# Side-chain substitutions in a minibinder against a bacterial toxin 28 domain

The binder covered a surface made of two neighbouring parts of the target, a bacterial toxin 28 domain-containing protein from Bradymonadales. One was a loop running into a short, polar stretch of helix. The other was a helical face where small hydrophobic side chains lay among charged ones. All structures and binding outcomes here were computed, with no affinity measurements behind them.

Target sequence: MSSPRGSPGVLVHNQCFPLSDRYSADNYLDKLDRSHLEAVARESRGEVVARRPDGQPFDHIQEVADARQGIGNTIRDVNARLACPGTSVDERAALEVALSRASSIRDNVDNYLRNSGALNSVLEKTR

Starting binder, 64 residues: MSRSFFGRMRSREDLEEFLRYFREVKRIFPGISDEAILYILSGMTREGLEEFLEEVREARRRRA

Predicted complex (target, then binder):
């Protein structure tokens, strides 16, 4: 697709896919540390690791799934911008470093979850 | 946090720090859009931004 006007079926405008408000993958690092991932592994085996003040079990699997989804949203948005034909060489280089960072975070989380047997439990929460 | 630089005033020191990072990214990558700089700067932690800049500087050196 070499035309600057975009593809058929797309509203005609002269801009690439806009980035979201901000790169968000770093916001989730505190929810993806070793203690959170260990809690997920234990919960995936049926253990209650912590309780909320109301006595309900805290759901670390859901918390990690939400954080993982947020990283995935960052990766998706950066890839969409990188697919824009107007992205300059300089912007592409910078965004590829940002993409590599977000991807590394998610890969490390997935490797831990896979090795502990919890990855499917997390993926079931993300739909 | 999003647009905090442009949509909200904080201390002058915060603004000056933000502008130092903005200029550094633009110096390394003159062709980068302001939108992409703001996306990166407003969303990364300070620690993440320092790691980002080091990786960017290393990538630039390898291509030189």
């Amino acid at each position: 697709m070499s035309s600057p006007r975009g593809s058929p079926g797309v509203l005609v405008h002269n801009q690439c896919f806009p980035l979201s408000d901000r790169y968000s993958a770093d916001n989730y690092l505190d929810k993806l540390d070793r203690s959170h991932l260990e809690a997920v592994a234990r919960e995936s085996r049926g253990e209650v690791v912590a309780r909320r003040p109301d006595g309900q079990p805290f759901d670390h699997i859901q918390e990690v799934a939400d954080a993982r989804q947020g990283i995935g949203n960052t990766i998706r948005d950066v890839n969409a911008r990188l697919a824009c034909p107007g992205t300059s060489v300089d912007e592409r280089a910078a965004l590829e470093v940002a993409l590599s960072r977000a991807s590394s975070i998610r890969d490390n989380v997935d490797n831990y979850l896979r090795n502990s047997g919890a990855l499917n439990s997390v993926l079931e929460k993300t739909r | 946090m999003s647009r905090s630089f442009f949509g909200r005033m904080r201390s002058r020191e915060d603004l000056e720090e933000f502008l130092r990072y903005f200029r550094e990214v633009k110096r390394i990558f003159p062709g980068i859009s302001d939108e992409a700089i703001l996306y990166i700067l407003s969303g990364m932690t300070r620690e993440g931004l320092e790691e980002f800049l080091e990786e960017v500087r290393e990538a630039r050196r390898r291509r030189a």

Each variant was made from the running best, initially the starting binder, and compared with it. Substitutions always refer to the binder.

1. Phe52Leu changed a residue in the binder's third helix that rested against target Ala94, Val97 and Ala98. Predicted binding was much weaker. Leucine kept no steady contact, and binder Tyr39 and Met44 lost interactions with target Tyr23. The smaller side chain probably could not reach across this shallow hydrophobic patch as the ring had.

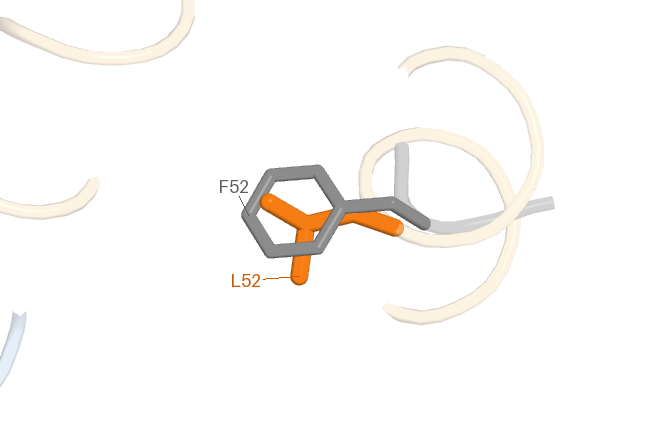
Phe52Leu, with the old side chain gray and the new one orange; target residues, blue in these close-ups, are too distant to appear. Throughout, dashed lines are the polar contacts of just the one model drawn; the discussion ignores those that don't recur across predictions.

2. Ser2Thr+Gly31Leu+Glu35Met altered a serine that grazed target Arg22, a loop glycine whose backbone hydrogen-bonded to target Ser88 and Asp90, and a second-helix glutamate that bound target Arg81 and the Leu19 backbone. The combination was expected to reduce affinity sharply, and no reliable complex emerged. Methionine cannot form a salt bridge, and leucine may have strained the loop, but their effects were not separated.

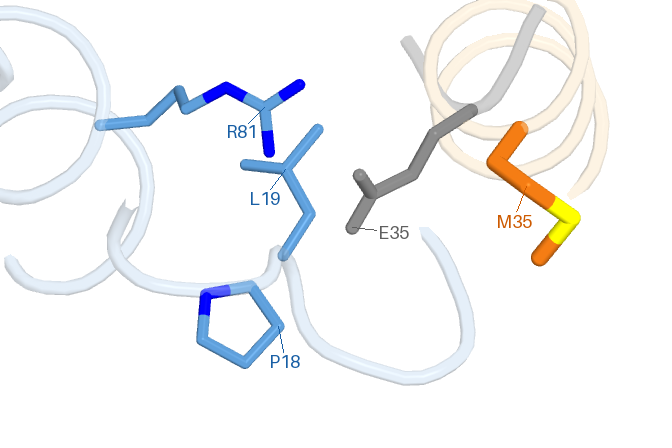
Glu35Met laid onto the earlier pose, near target Pro18, Leu19 and Arg81.

3. In Arg3Lys+Ile32Leu+Ser42Ala, the arginine had no steady partner, the loop isoleucine leaned on target Glu91, and the serine brushed target Asp21 and Arg22. Predicted binding fell steeply. Yet Lys3 paired with target Asp30, Leu32 added target Ala94, and Ala42 settled against target Arg22. Binder Ser33 lost its backbone hydrogen bond to target Glu91, suggesting that loop geometry mattered more than the added contacts.

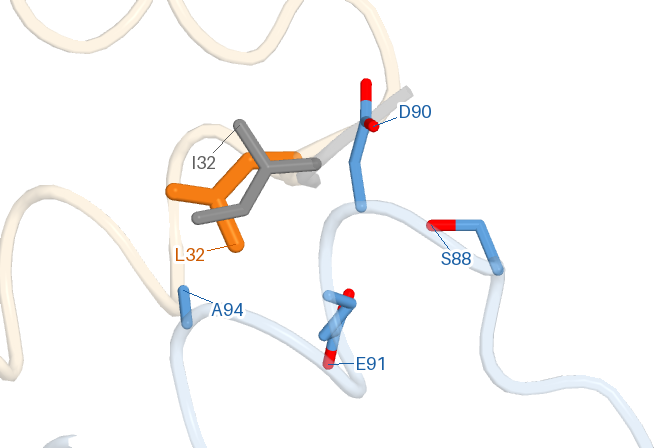
Ile32Leu beside target Ser88, Asp90, Glu91 and Ala94.

4. Gly31Gln+Gly43Tyr+Thr45Ser replaced the hydrogen-bonding loop glycine, a helical glycine skimming target Arg22, Tyr23, Asp26 and Asn27, and a threonine whose backbone bonded to target Asp26. Binding was predicted to be far weaker, and the binder could not be placed with confidence. Large side chains at either glycine might have crowded the interface.

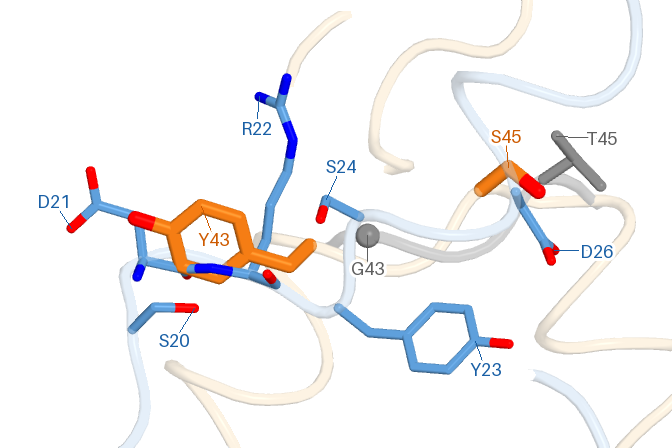
Gly43Tyr and Thr45Ser laid onto the earlier pose, near target Arg22, Tyr23 and Asp26.

5. Phe29Asp exchanged a loop ring that lay over target Asp90, Ala93 and Ala94. This alone was expected to reduce affinity greatly, leaving no dependable pose. Aspartate probably both uncovered the alanines and brought a repelling charge close to target Asp90.

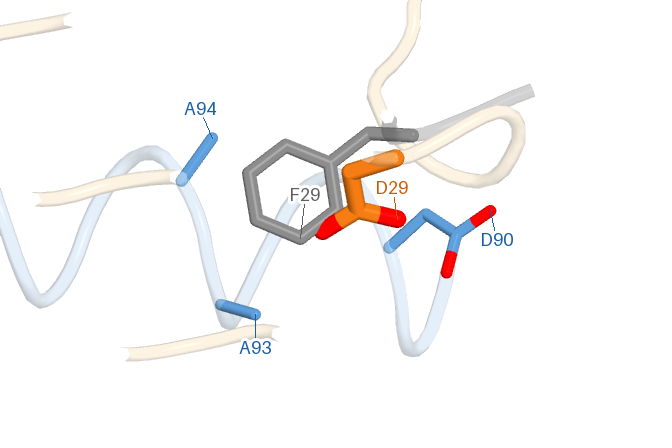
Phe29Asp laid onto the earlier pose, by target Asp90, Ala93 and Ala94.

6. Met1Asp changed the binder's first residue, which only just reached target Arg22. Predicted binding was essentially unchanged, and the running best stayed. The aspartate remained equally peripheral and formed no salt bridge, so opposite charges nearby evidently did not guarantee pairing.

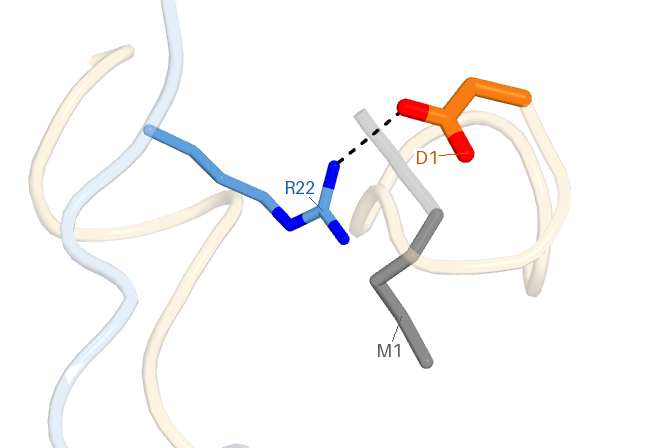
Met1Asp near target Arg22, with the old binder laid onto the new pose.

7. Phe29Tyr+Met44Gln+Arg60Ser involved the same loop ring, a methionine touching target Tyr23 and Ala98, and an arginine without a steady partner. Expected affinity stayed about level, and the variant was not kept. Tyr29 preserved the ring's contacts, suggesting that either aromatic residue could serve, while Gln44 hydrogen-bonded to target Tyr28. The pose shifted, trading backbone bonds at binder Tyr39 and Thr45 for new packing by Ile40.

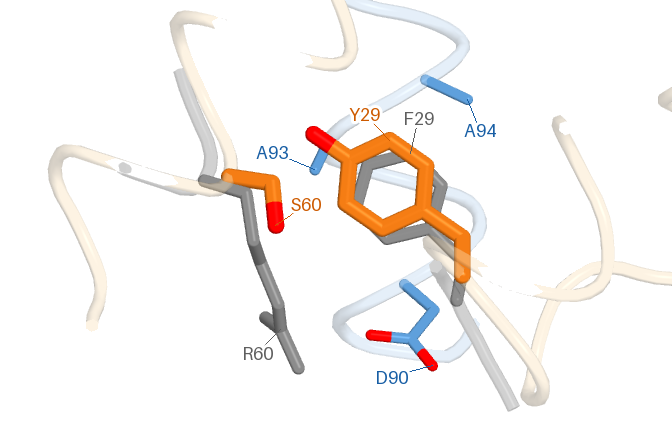
Phe29Tyr and Arg60Ser with target Asp90, Ala93 and Ala94.

8. Arg63Met replaced a residue near the end of the third helix that lightly touched target Ala93. It was expected to enhance affinity and became the running best. Methionine nestled against that alanine, plausibly a better match for a methyl group than a charged side chain. Binder Arg60 also gained a salt bridge with target Asp90 and Ile40 reached target Leu95, although Phe52 left target Ala94.

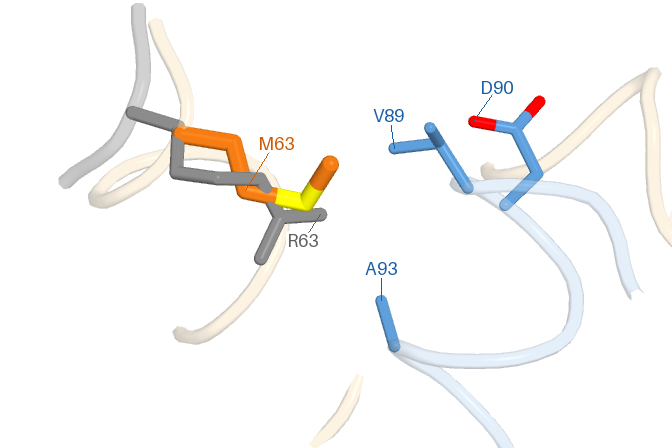
Arg63Met by target Val89, Asp90 and Ala93, with the old binder laid onto the new pose.

9. Asp34Thr+Glu35Leu+Ile40Val fell within the second helix. The aspartate grazed target Val10 and Leu11, the glutamate's partners included target Leu19 and Arg81, and the isoleucine met target Leu95 and Ala98. Predicted binding was far weaker, with no convincing complex. Losing the glutamate's polar bonds and shortening the isoleucine could both have contributed.

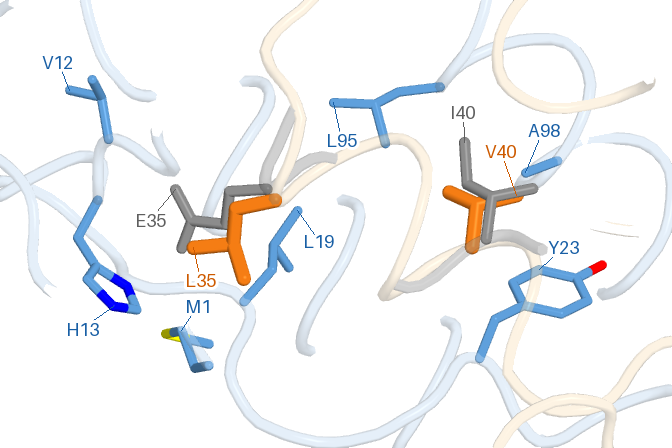
Glu35Leu and Ile40Val laid onto the earlier pose, near target His13, Leu19, Tyr23, Leu95 and Ala98.

10. Ile40Val+Gly48Glu+Arg60Asp shortened that same isoleucine, replaced a glycine lying near target Asp26 and Arg101, and reversed the charge paired with target Asp90. A large loss of affinity was predicted, and the binding mode was uncertain. Since serine had been tolerated at position 60 in variant 7, repulsion from target Asp90 seemed likelier than a strict need for arginine, though the other substitutions may have been responsible.

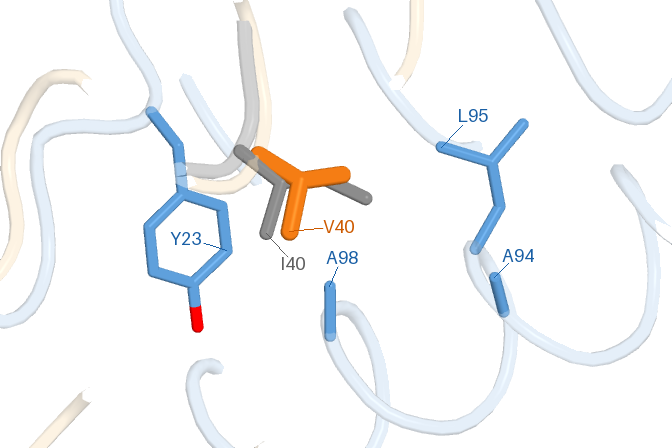
Ile40Val laid onto the earlier pose, among target Tyr23, Ala94, Leu95 and Ala98.

11. Ile32Tyr put an aromatic ring in place of the loop residue resting on target Glu91. Predicted binding dropped markedly, and no trustworthy pose was found. The ring was probably too bulky for a loop held close to the target by backbone hydrogen bonds on either side.

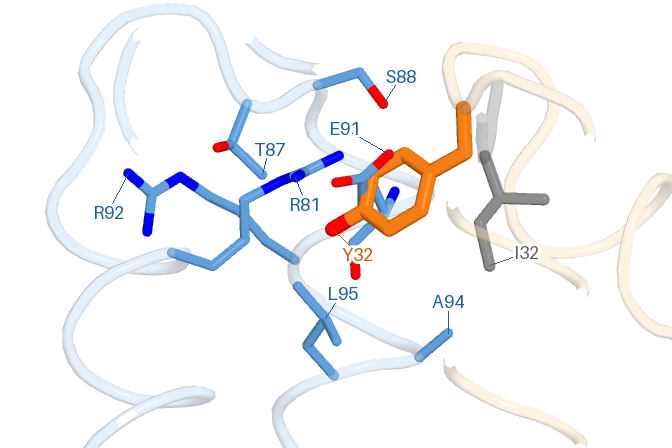
Ile32Tyr laid onto the earlier pose, near target Ser88, Glu91, Ala94 and Leu95.

12. Ser2Asp+Phe6Tyr+Ile32Ala changed a serine now touching target Asp30, a phenylalanine with no steady contact, and the isoleucine on target Glu91. Predicted binding was stronger, and all three were carried forward. Asp2 formed a salt bridge with target Arg22, Tyr6 brushed that arginine, and Ala32 met target Asp90 as well as Glu91. Binder Arg3 also engaged target Asn27 and Asp30. An anchored N-terminus and a closer-fitting loop may each have helped.

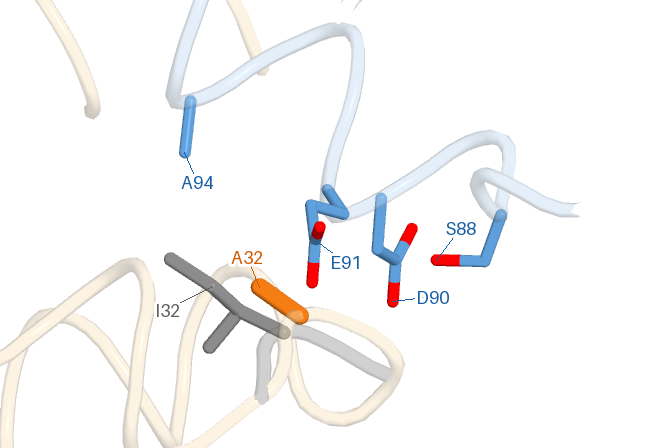
Ile32Ala beside target Ser88, Asp90, Glu91 and Ala94.

13. Gly7Ser+Glu35Arg+Gly48Ser replaced a glycine near target Arg22, the glutamate bound to target Leu19 and Arg81, and the glycine near target Asp26 and Arg101. The set was expected to reduce affinity substantially. Arg35 paired with target Asp21 instead, the pose shifted, and binder Asp2 and Arg3 lost polar bonds. The new salt bridge apparently did not compensate for the displaced ones.

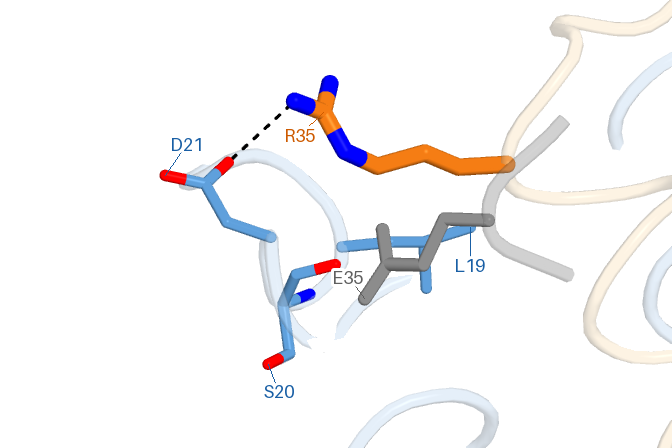
Glu35Arg by target Leu19, Ser20 and Asp21, with the old binder laid onto the new pose.

14. Ala32Tyr enlarged the residue now touching target Asp90 and Glu91. Predicted binding was much weaker, with no credible placement of the binder. Tyrosine had thus fared poorly here in two backgrounds, strengthening the inference that space was limited.

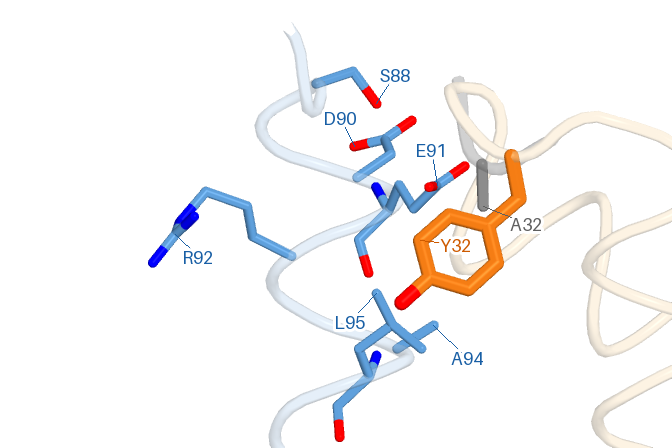
Ala32Tyr laid onto the earlier pose, near target Asp90, Glu91, Ala94 and Leu95.

15. In Arg3Asn+Leu38Phe+Met44Leu, the arginine bonded to target Asn27 and Asp30, the leucine had no steady contact, and the methionine touched target Tyr23 and Asp26. Together they were expected to enhance affinity, giving a new running best. Asn3 replaced the salt bridge to target Asp30 with a hydrogen bond and added one to the target Asn27 backbone, while binder Ser4 lost its bond to that asparagine. Leu44 kept target Tyr23, and Phe38 made no lasting contact. The short amide may have suited this polar edge, but the contacts did not single out a cause.

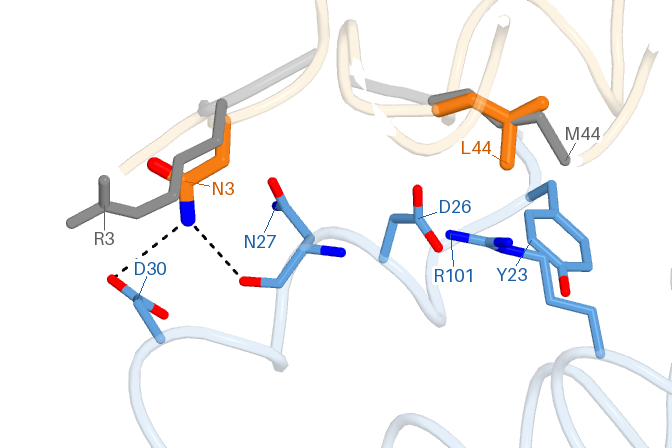
Arg3Asn and Met44Leu with target Tyr23, Asp26, Asn27, Asp30 and Arg101.

16. Thr45Val swapped a hydroxyl for a methyl group in a loop residue bonded to target Asp26 through both backbone and side chain. Despite the similar shape, predicted binding was far weaker. Valine lay against target Leu29 in a shifted pose, and binder Asp2, Asn3 and Ser4 lost polar bonds. The hydroxyl probably helped hold this side of the binder in register.

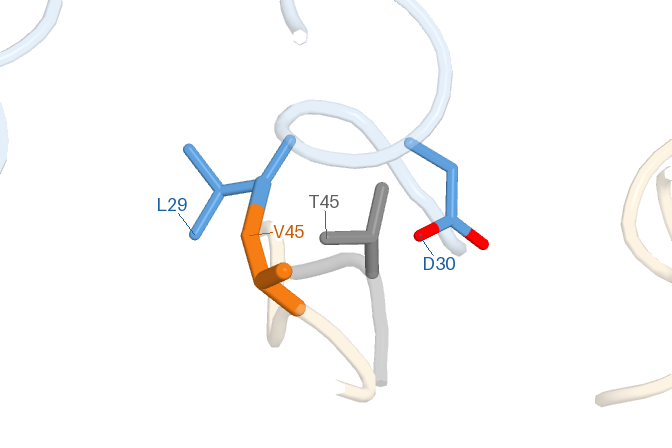
Thr45Val near target Leu29 and Asp30, with the old binder laid onto the new pose.

17. Ala36Glu+Tyr39Glu+Ile40Val altered the second helix's contact face. The alanine touched target Glu91; the tyrosine spanned target Leu19, Asp21, Arg22, Tyr23 and Val78; and the isoleucine met target Ala94, Leu95 and Ala98. Expected affinity declined severely, and the pose was unresolved. The variant likely sacrificed broad packing while placing negative charges near the target's acidic residues.

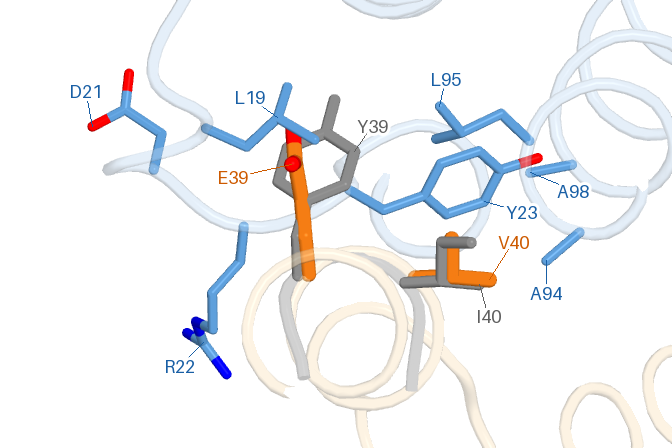
Tyr39Glu and Ile40Val laid onto the earlier pose, near target Leu19, Asp21, Tyr23, Leu95 and Ala98.

18. Ala59Ser added a hydroxyl to a third-helix residue at the fringe of target Val97. Predicted binding hardly moved, and alanine was retained. Serine made only glancing contact with target Ala93 and Val97, probably too little to matter.

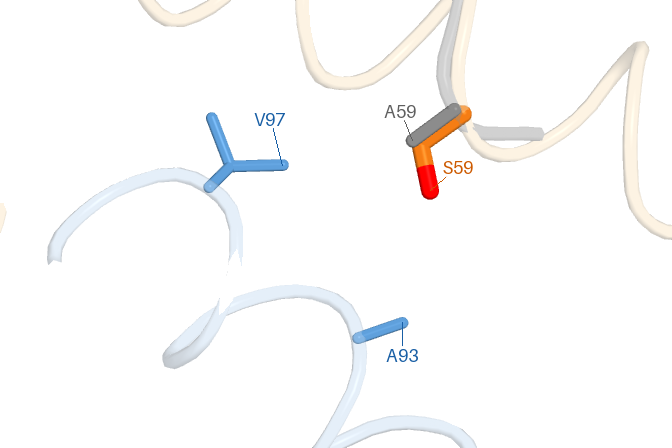
Ala59Ser near target Ala93 and Val97.

The best design overall was variant 15, carrying Ser2Asp+Arg3Asn+Phe6Tyr+Ile32Ala+Leu38Phe+Met44Leu+Arg63Met. Its interface was modelled with confidence, and its predicted binding was far stronger than that of the starting binder.

Final sequence: MDNSFYGRMRSREDLEEFLRYFREVKRIFPGASDEAIFYILSGLTREGLEEFLEEVREARRRMA

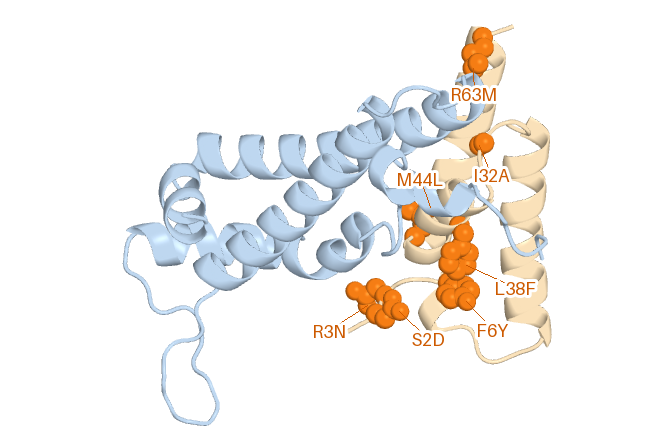
The final complex, with the target pale blue, the binder pale orange and the substituted side chains as orange spheres.

Against the target's helical face from Ala93 to Ala98, the predictions favored aromatic rings at binder positions 29 and 52 and methionine at 63. Binder Tyr39 and Ile40 supplied further packing, though neither was changed alone. Near target Ser88, Asp90 and Glu91, they favored a compact loop with glycine at 31 and alanine at 32, leaving Ser33 its hydrogen bonds.

The favored polar anchors were binder Thr45 against target Asp26 and, on evidence from combined substitutions, binder Glu35 against target Arg81, Asp2 against target Arg22, and Asn3 against target Asn27 and Asp30. The predictions argued against acidic side chains facing target Asp90, bulk in the 31–32 loop, a smaller residue at 52, and hydrophobic replacements for the polar anchors.